The target was a STAS domain-containing protein from Chloroflexota.

Target sequence: MKNLILDNFFHHKEKKLRDPLWHFVVKGLKMQITFSKQEQVTIMHLMGDIDASNYTSVIDKAQEAYNDGARHLLLDLEKVPYVSSAGLMALHTIARIFSGQMTQTKDGGRPVFRSLNPKQDTSAKDHVKLLNPQPAVEQVLEVVGLKQFLEVYKDLDTALKSF

Starting minibinder sequence: QNITKKDLKFWKKIKKEVRKYAKKEGIKDEKLIKKMQRKLIEIYRKTGISIFSDGFVSMILSIFQN

Predicted complex (target, then binder):
Amino acid sequence: MKNLILDNFFHHKEKKLRDPLWHFVVKGLKMQITFSKQEQVTIMHLMGDIDASNYTSVIDKAQEAYNDGARHLLLDLEKVPYVSSAGLMALHTIARIFSGQMTQTKDGGRPVFRSLNPKQDTSAKDHVKLLNPQPAVEQVLEVVGLKQFLEVYKDLDTALKSF
Amino acid sequence: QNITKKDLKFWKKIKKEVRKYAKKEGIKDEKLIKKMQRKLIEIYRKTGISIFSDGFVSMILSIFQN
Repeated sequence: MKNLILDNFFHHKEKKLRDPLWHFVVKGLKMQITFSKQEQVTIMHLMGDIDASNYTSVIDKAQEAYNDGARHLLLDLEKVPYVSSAGLMALHTIARIFSGQMTQTKDGGRPVFRSLNPKQDTSAKDHVKLLNPQPAVEQVLEVVGLKQFLEVYKDLDTALKSF
Repeated sequence: QNITKKDLKFWKKIKKEVRKYAKKEGIKDEKLIKKMQRKLIEIYRKTGISIFSDGFVSMILSIFQN
């Protein structure tokens, strides 16, 4: 019997696991979205690339959180090594959802949608923020201008206090 | 910098997409249209990201325009 568990993943109450199965499961993971909540902030943890194959699921999960009452969202990008153009559109859409600019019309009219505007939508920064983007992802966010709407933090406690 | 045949095809496609956006939005200012085209070319050159996802050009240009 080997005790191979370091506290890197489990500094806490976790009992021993079947280590071979754990390593197998970790290697098989592709894309995951999980949530936690701390200090009235909903934290959305993304693991894997955000691209055309999954970007709508990322939007849908953020929309579900908003519909369930979340108003402050922290997107944890630490485990997101790549964001495609579709992924960038997802981040922009999430900022729009949480700024409350989606028009919900039931009058048979087409919804009125607009992109965020730095001069008109200054409150978008108050609702959605980014945590720990990898350097390549942060560079892309800078070049495309999305950091105007999505503040970047490198420390969880600082990010939580910024809301 | 050497421009490849693939680059020239890509630039033509970018220019077309910008004009499609300009027509949709009622933008007729040629100086502005050219600045938009240069901005998208710059994004491609700096990031390598394909810019032709549905709606990506519109998103970028609306951010740049405002």

Every structure and binding outcome described here was predicted by computation rather than measured.

Trial 1 applied K39E+M59S to the starting design, which served as the first reference. K39, in the binder's helix 2, only grazed target V143, whereas M59, in helix 3, lay against target L88, M89 and H92. In the prediction, the variant looked like a far worse binder than the reference, and no reliable bound arrangement emerged. Serine probably left a nonpolar patch uncovered, although the charge reversal at position 39 may also have contributed.

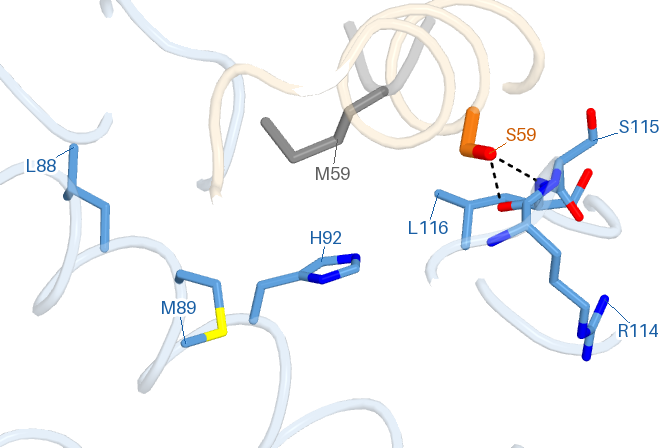
Binder substitution M59S near target L88, M89 and H92, with the old side chain gray, the new one orange and target residues blue. Here and below, any dashes link polar atoms that lie close in one sampled model; only those that persist from model to model count as bonds in the text.

Trial 2 tested S50M+G55Y. The binder's loop residue S50 had a backbone hydrogen bond with target S85, and G55, in helix 3, lightly touched target M89. The variant's predicted affinity sank below that of the reference, and its placement on the target was uncertain. Either larger side chain might have disturbed the junction of loop and helix, but their effects could not be separated.

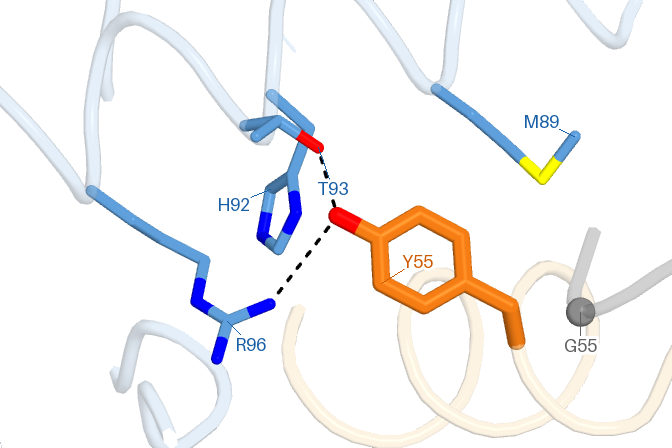
Binder substitution G55Y, with target M89, H92, T93 and R96.

Trial 3 introduced F56Q+N66G. The ring of F56, in binder helix 3, rested on target S85, L88 and M89, while the terminal N66 met target N117. Computed binding came out weaker than for the reference, with no dependable model of the complex. Polar glutamine was plausibly a poor replacement for an aromatic ring against leucine and methionine, though removing the N66 side chain could also have mattered.

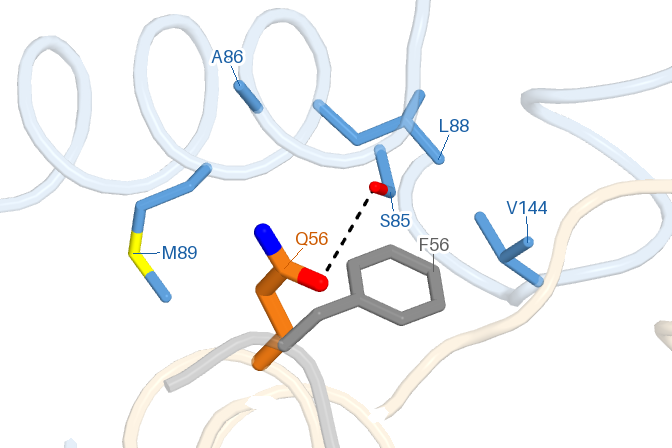
Binder substitution F56Q among target S85, A86, L88, M89 and V144.

Trial 4 made the single substitution I51D, at a binder loop position with no consistent target contact. It was predicted to be beneficial for binding, and the variant became the reference. D51 formed a backbone hydrogen bond with target S85, while binder S53 lost its hydrogen bond to that serine. Aspartate tolerates solvent and often suits turns, so it may have favored a loop shape that met S85 more readily.

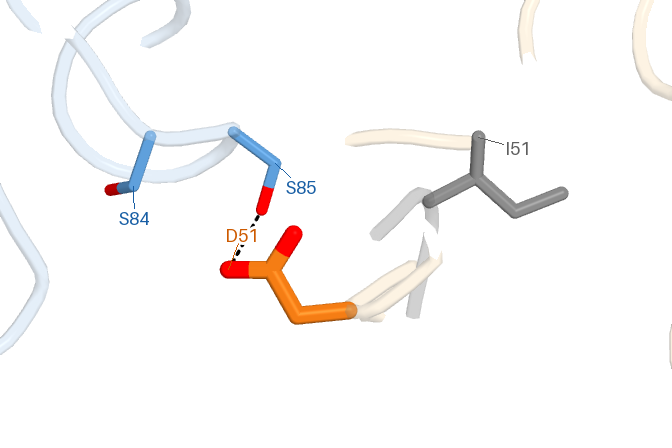
Binder substitution I51D beside target S84 and S85, with the old binder laid onto the new pose.

Trial 5 tested F56D, replacing the binder ring that covered target S85, L88 and M89. Its modelled effect was to reduce binding greatly relative to the reference, and the binder could no longer be placed reliably. Here position 56 alone was responsible. Aspartate probably both removed nonpolar surface and presented a charge that was costly to bury.

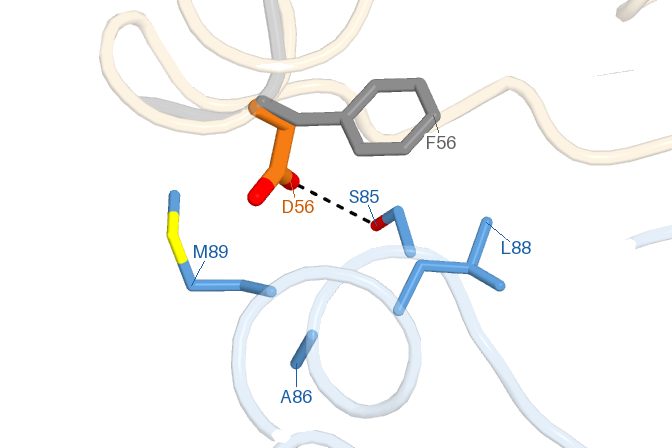
Binder substitution F56D, with target S85, A86, L88 and M89.

Trial 6 applied D51L to the binder residue whose backbone hydrogen-bonded to target S85. The variant looked like a worse binder than the reference in the prediction. L51 had no lasting contact with the target, although binder S50 and S53 hydrogen-bonded to target S85 and binder I49 settled against target V140. These contacts recalled the starting design, suggesting that leucine and isoleucine both supported a less favorable loop arrangement than aspartate, which was retained.

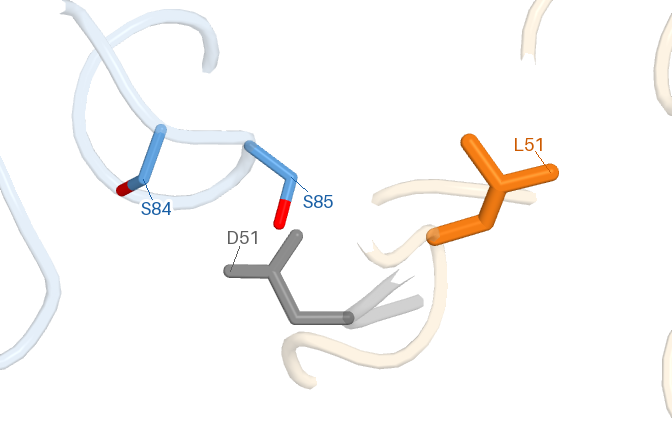
Binder substitution D51L next to target S84 and S85.

Trial 7 combined K39M+M59F. Binder K39 had marginal contact with target V143, and M59 sat against target L88, M89 and H92. Predicted affinity fell far below that of the reference. M39 made no persistent contact, but F59 kept the methionine's partners and added target L146. Binder S53 engaged target S85 and A86, while target V144 gained binder F64 and lost binder I43. These contacts did not readily explain the large loss. A rigid ring may have fitted less well than flexible methionine, or the lysine may have been missed.

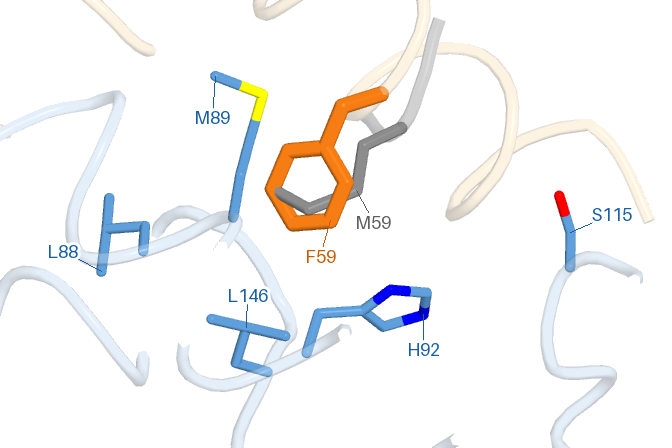
Binder substitution M59F among target L88, M89, H92, S115 and L146.

Trial 8 tested I43K+F56R. I43, in binder helix 2, leaned on target V144, and F56 lay over target S85, L88 and M89. Computed binding came out much weaker than for the reference, and no trustworthy arrangement of the complex was found. Both substitutions directed a positive charge toward largely nonpolar surface, so either could have carried a heavy penalty for shedding water.

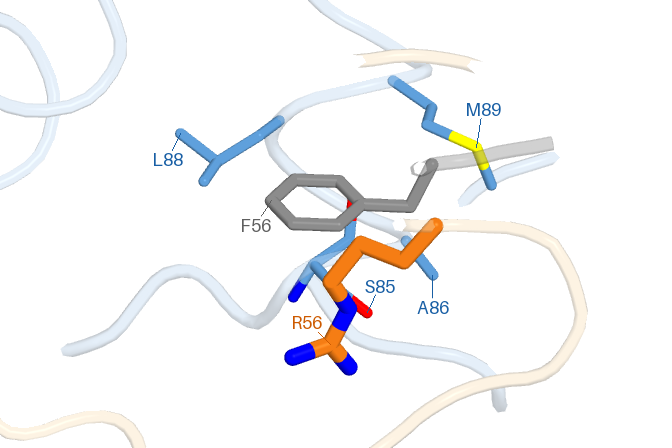
Binder substitution F56R near target S85, A86, L88 and M89, with the variant laid onto the earlier design's pose.

Trial 9 shortened a binder loop side chain with I49V. The isoleucine had brushed target V83, S85, L88 and V140. The substitution was predicted to be detrimental to binding. V49 rested on target S85, binder I63 gained contact with target L146, and binder N66 parted from target N117. Although its contacts were light, the longer isoleucine may have filled the space between its target neighbors more completely.

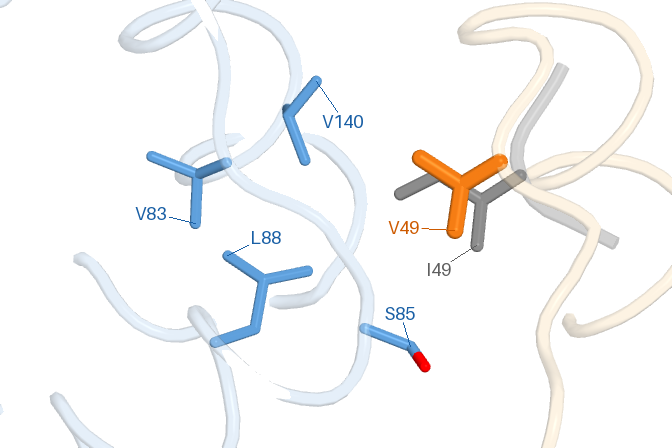
Binder substitution I49V, with target V83, S85, L88 and V140.

Trial 10 placed Q1N+I3Y at the binder's N terminus, where neither original residue had regular contact with the target. The pair did essentially nothing to predicted binding and was not kept. N1 and Y3 also stayed clear of the target, which was the likely reason their chemistry mattered so little.

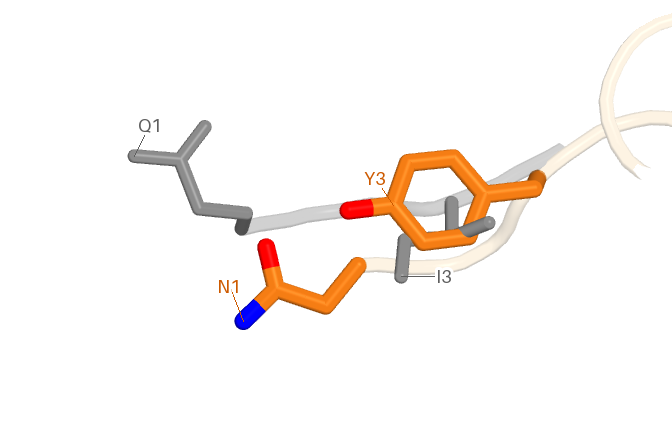
Binder substitutions Q1N+I3Y, with the old binder laid onto the new pose and no target residue near enough to draw.

Trial 11 introduced M36L+F56W. M36, in binder helix 2, had no consistent target partner, while F56 covered target S85, L88 and M89. As modelled, the variant looked like a better binder than the reference and replaced it, carrying I51D along. L36 remained outside the interface, whereas W56 kept the phenylalanine's partners and also reached target V144, which binder I60 no longer contacted. Binder I63 gained target L146, and binder D51 traded its backbone hydrogen bond with target S85 for packing contact. The broader ring plausibly covered more of a nonpolar surface that had seemed ill suited to glutamine, aspartate and arginine, but a contribution from M36L could not be excluded.

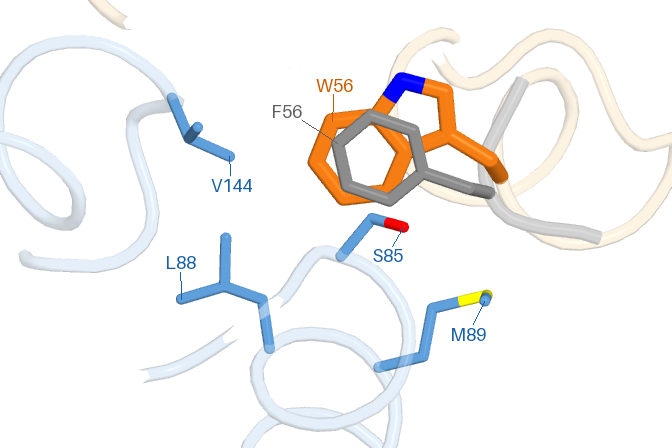
Binder substitution F56W among target S85, L88, M89 and V144.

Trial 12 made the substitution K46R in binder helix 2, where the lysine lay along target V143. Predicted affinity stayed about level with that of the reference, and lysine was retained. R46 lay against the same valine. Both residues have a hydrocarbon stem below a charged tip, and the stem was probably what this contact required.

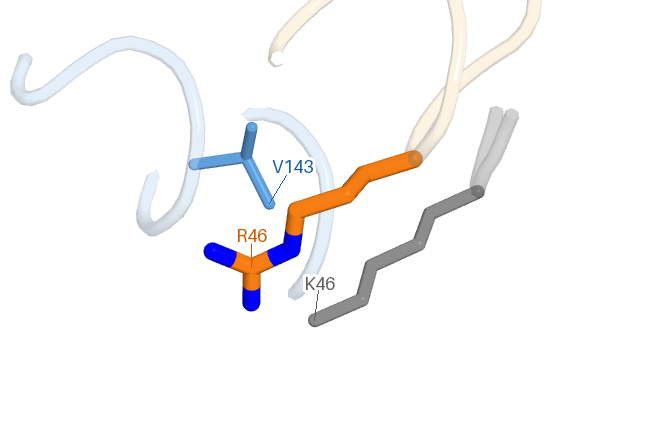
Binder substitution K46R beside target V143.

Trial 13 tested F52L+F64I, replacing phenylalanines in the binder's loop and helix 3 that had no sustained contact with the target. Computed binding came out stronger than for the reference, and both substitutions were carried forward. Neither new residue engaged the target, but binder K39 now pressed against target V144. The effect was presumably indirect, perhaps through the packing of the binder's own helices, and could not be assigned to either substitution alone.

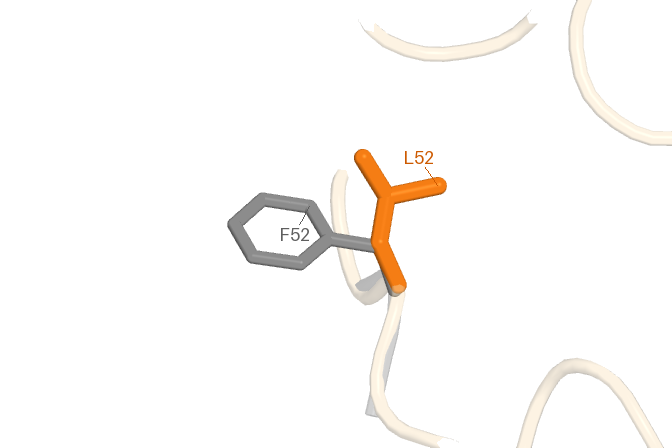
Binder substitution F52L, with no target residue close enough to be shown.

Trial 14 applied K39W+G55I. In the reference, binder K39 hydrogen-bonded to the backbone of target V143 and lay against V144, while binder G55 grazed target M89. The pair was predicted to be detrimental to binding. W39 hydrogen-bonded to the backbone of target V144 instead, and I55 contacted target M89 and F113. The new contacts may not have compensated for those of the lysine, or the branched isoleucine may have crowded the space around position 55.

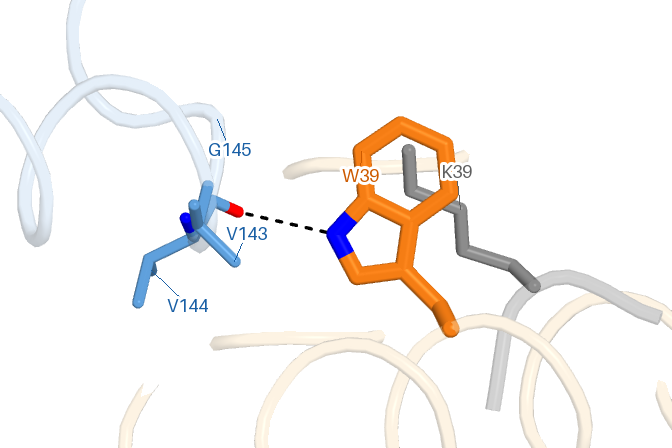
Binder substitution K39W, with target V143, V144 and G145.

Trial 15 combined I43W+G55M. Binder I43 rested on target V144, and G55 just reached target M89. The modelled effect was a large reduction in binding relative to the reference. W43 kept contact with target V144 and hydrogen-bonded to the backbone of V143, M55 met target Y55 and M89, and binder M59 gained target L88. However, binder K39 lost its hold on V143 and V144, and binder W56 also lost V144. The bulky W43 may have displaced these neighbors, although enlarging G55 had accompanied poorer predictions before and might have shared the blame.

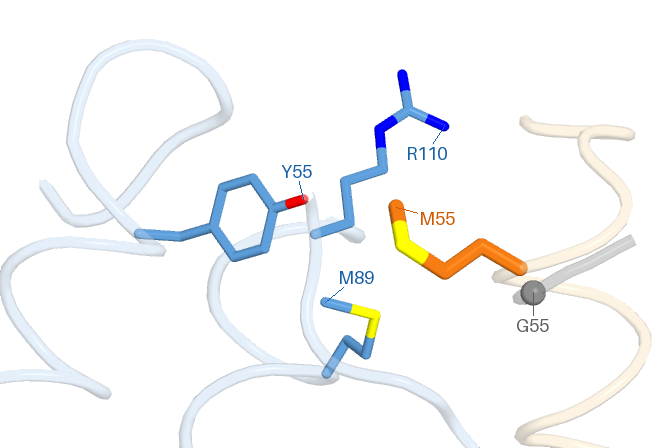
Binder substitution G55M near target Y55, M89 and R110.

Trial 16 tested T47A+N66W. T47, in binder helix 2, sat against target V140 and V143, while N66 hydrogen-bonded to target Q148 and touched F149. Predicted affinity sank far below that of the reference. A47 only skimmed target V140, V143 and V144, W66 found no stable partner, and the binder shifted on the target. Its I49 met target S84 and S85 and its S50 made a backbone hydrogen bond with target Y82, but its K39 lost target V143 and V144 and its W56 lost target L88. Weakening two separate footholds probably allowed the shift, though the share of each was unresolved.

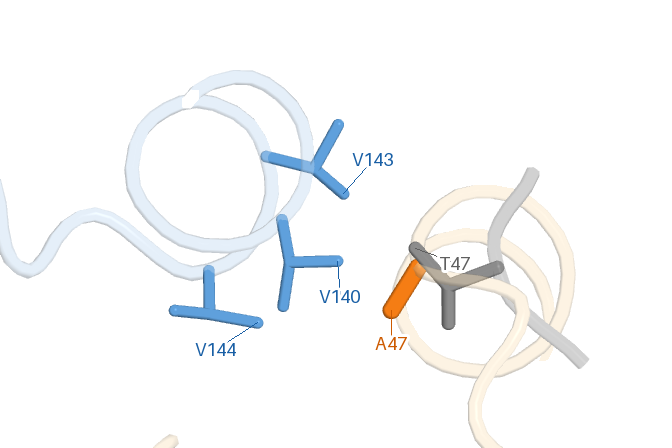
Binder substitution T47A, with target V140, V143 and V144.

Trial 17 introduced K46M+T47V. Binder K46 contacted target V143, and T47 contacted target V140 and V143. Computed binding came out about equal to that of the reference, which was retained. Both new residues preserved those contacts, and V47 also reached target Q139. Methionine resembles the stem of lysine and valine has nearly the shape of threonine, so size and shape seemed to matter more here than the charge or the hydroxyl group.

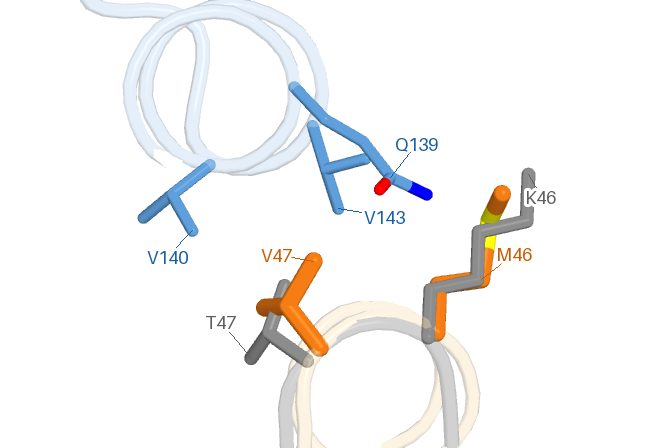
Binder substitutions K46M+T47V beside target Q139, V140 and V143.

The best design overall was that of trial 13, which carried M36L+I51D+F52L+F56W+F64I. It was predicted to bind far better than the starting design, and its interface was modelled with confidence.

Final minibinder sequence: QNITKKDLKFWKKIKKEVRKYAKKEGIKDEKLIKKLQRKLIEIYRKTGISDLSDGWVSMILSIIQN

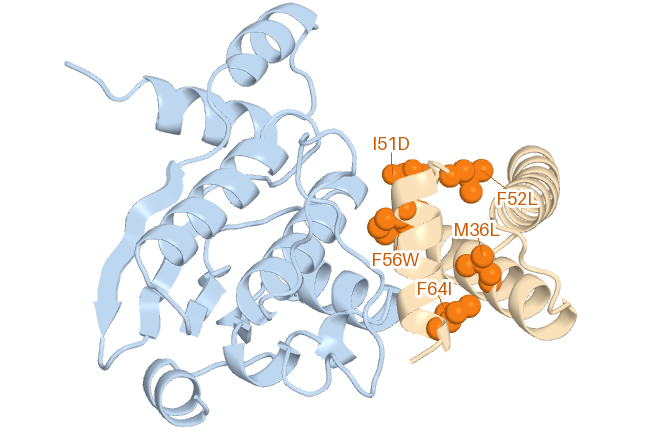
The whole final complex, with the target pale blue, the binder pale orange and side chains that differ from the start as orange spheres.

The predictions favored a binder that covered the target's nonpolar surface at L88, M89, V140, V143 and V144 with closely fitting side chains. In binder helix 3, this meant an aromatic ring at position 56, tryptophan in the best design, and methionine at 59 against target M89 and H92. Binder I63, which was never varied, extended the cover to target L146 and F149. In helix 2, the favored side chains were isoleucine at 43, a long one at 46 (lysine, arginine or methionine) and a small branched one at 47 (threonine or valine). The loop did best with isoleucine at 49 and aspartate at 51. Hydrogen bonds bordered the final interface, from binder K39 to the backbone of target V143, from D51 to target S85 and from N66 to target Q148. Away from the interface, L52 and I64 were favored as a pair.

The predictions disfavored aspartate at binder position 56, leucine or isoleucine at 51 and a shorter side chain at 49. With less certainty, because the substitutions came in pairs, they also argued against glutamine or arginine at 56, serine or phenylalanine at 59, charge or bulk at 43, alanine at 47, large residues at 55 and replacement of K39 or N66. New contacts alone were a poor guide, since several variants gained them and were still predicted to bind more weakly.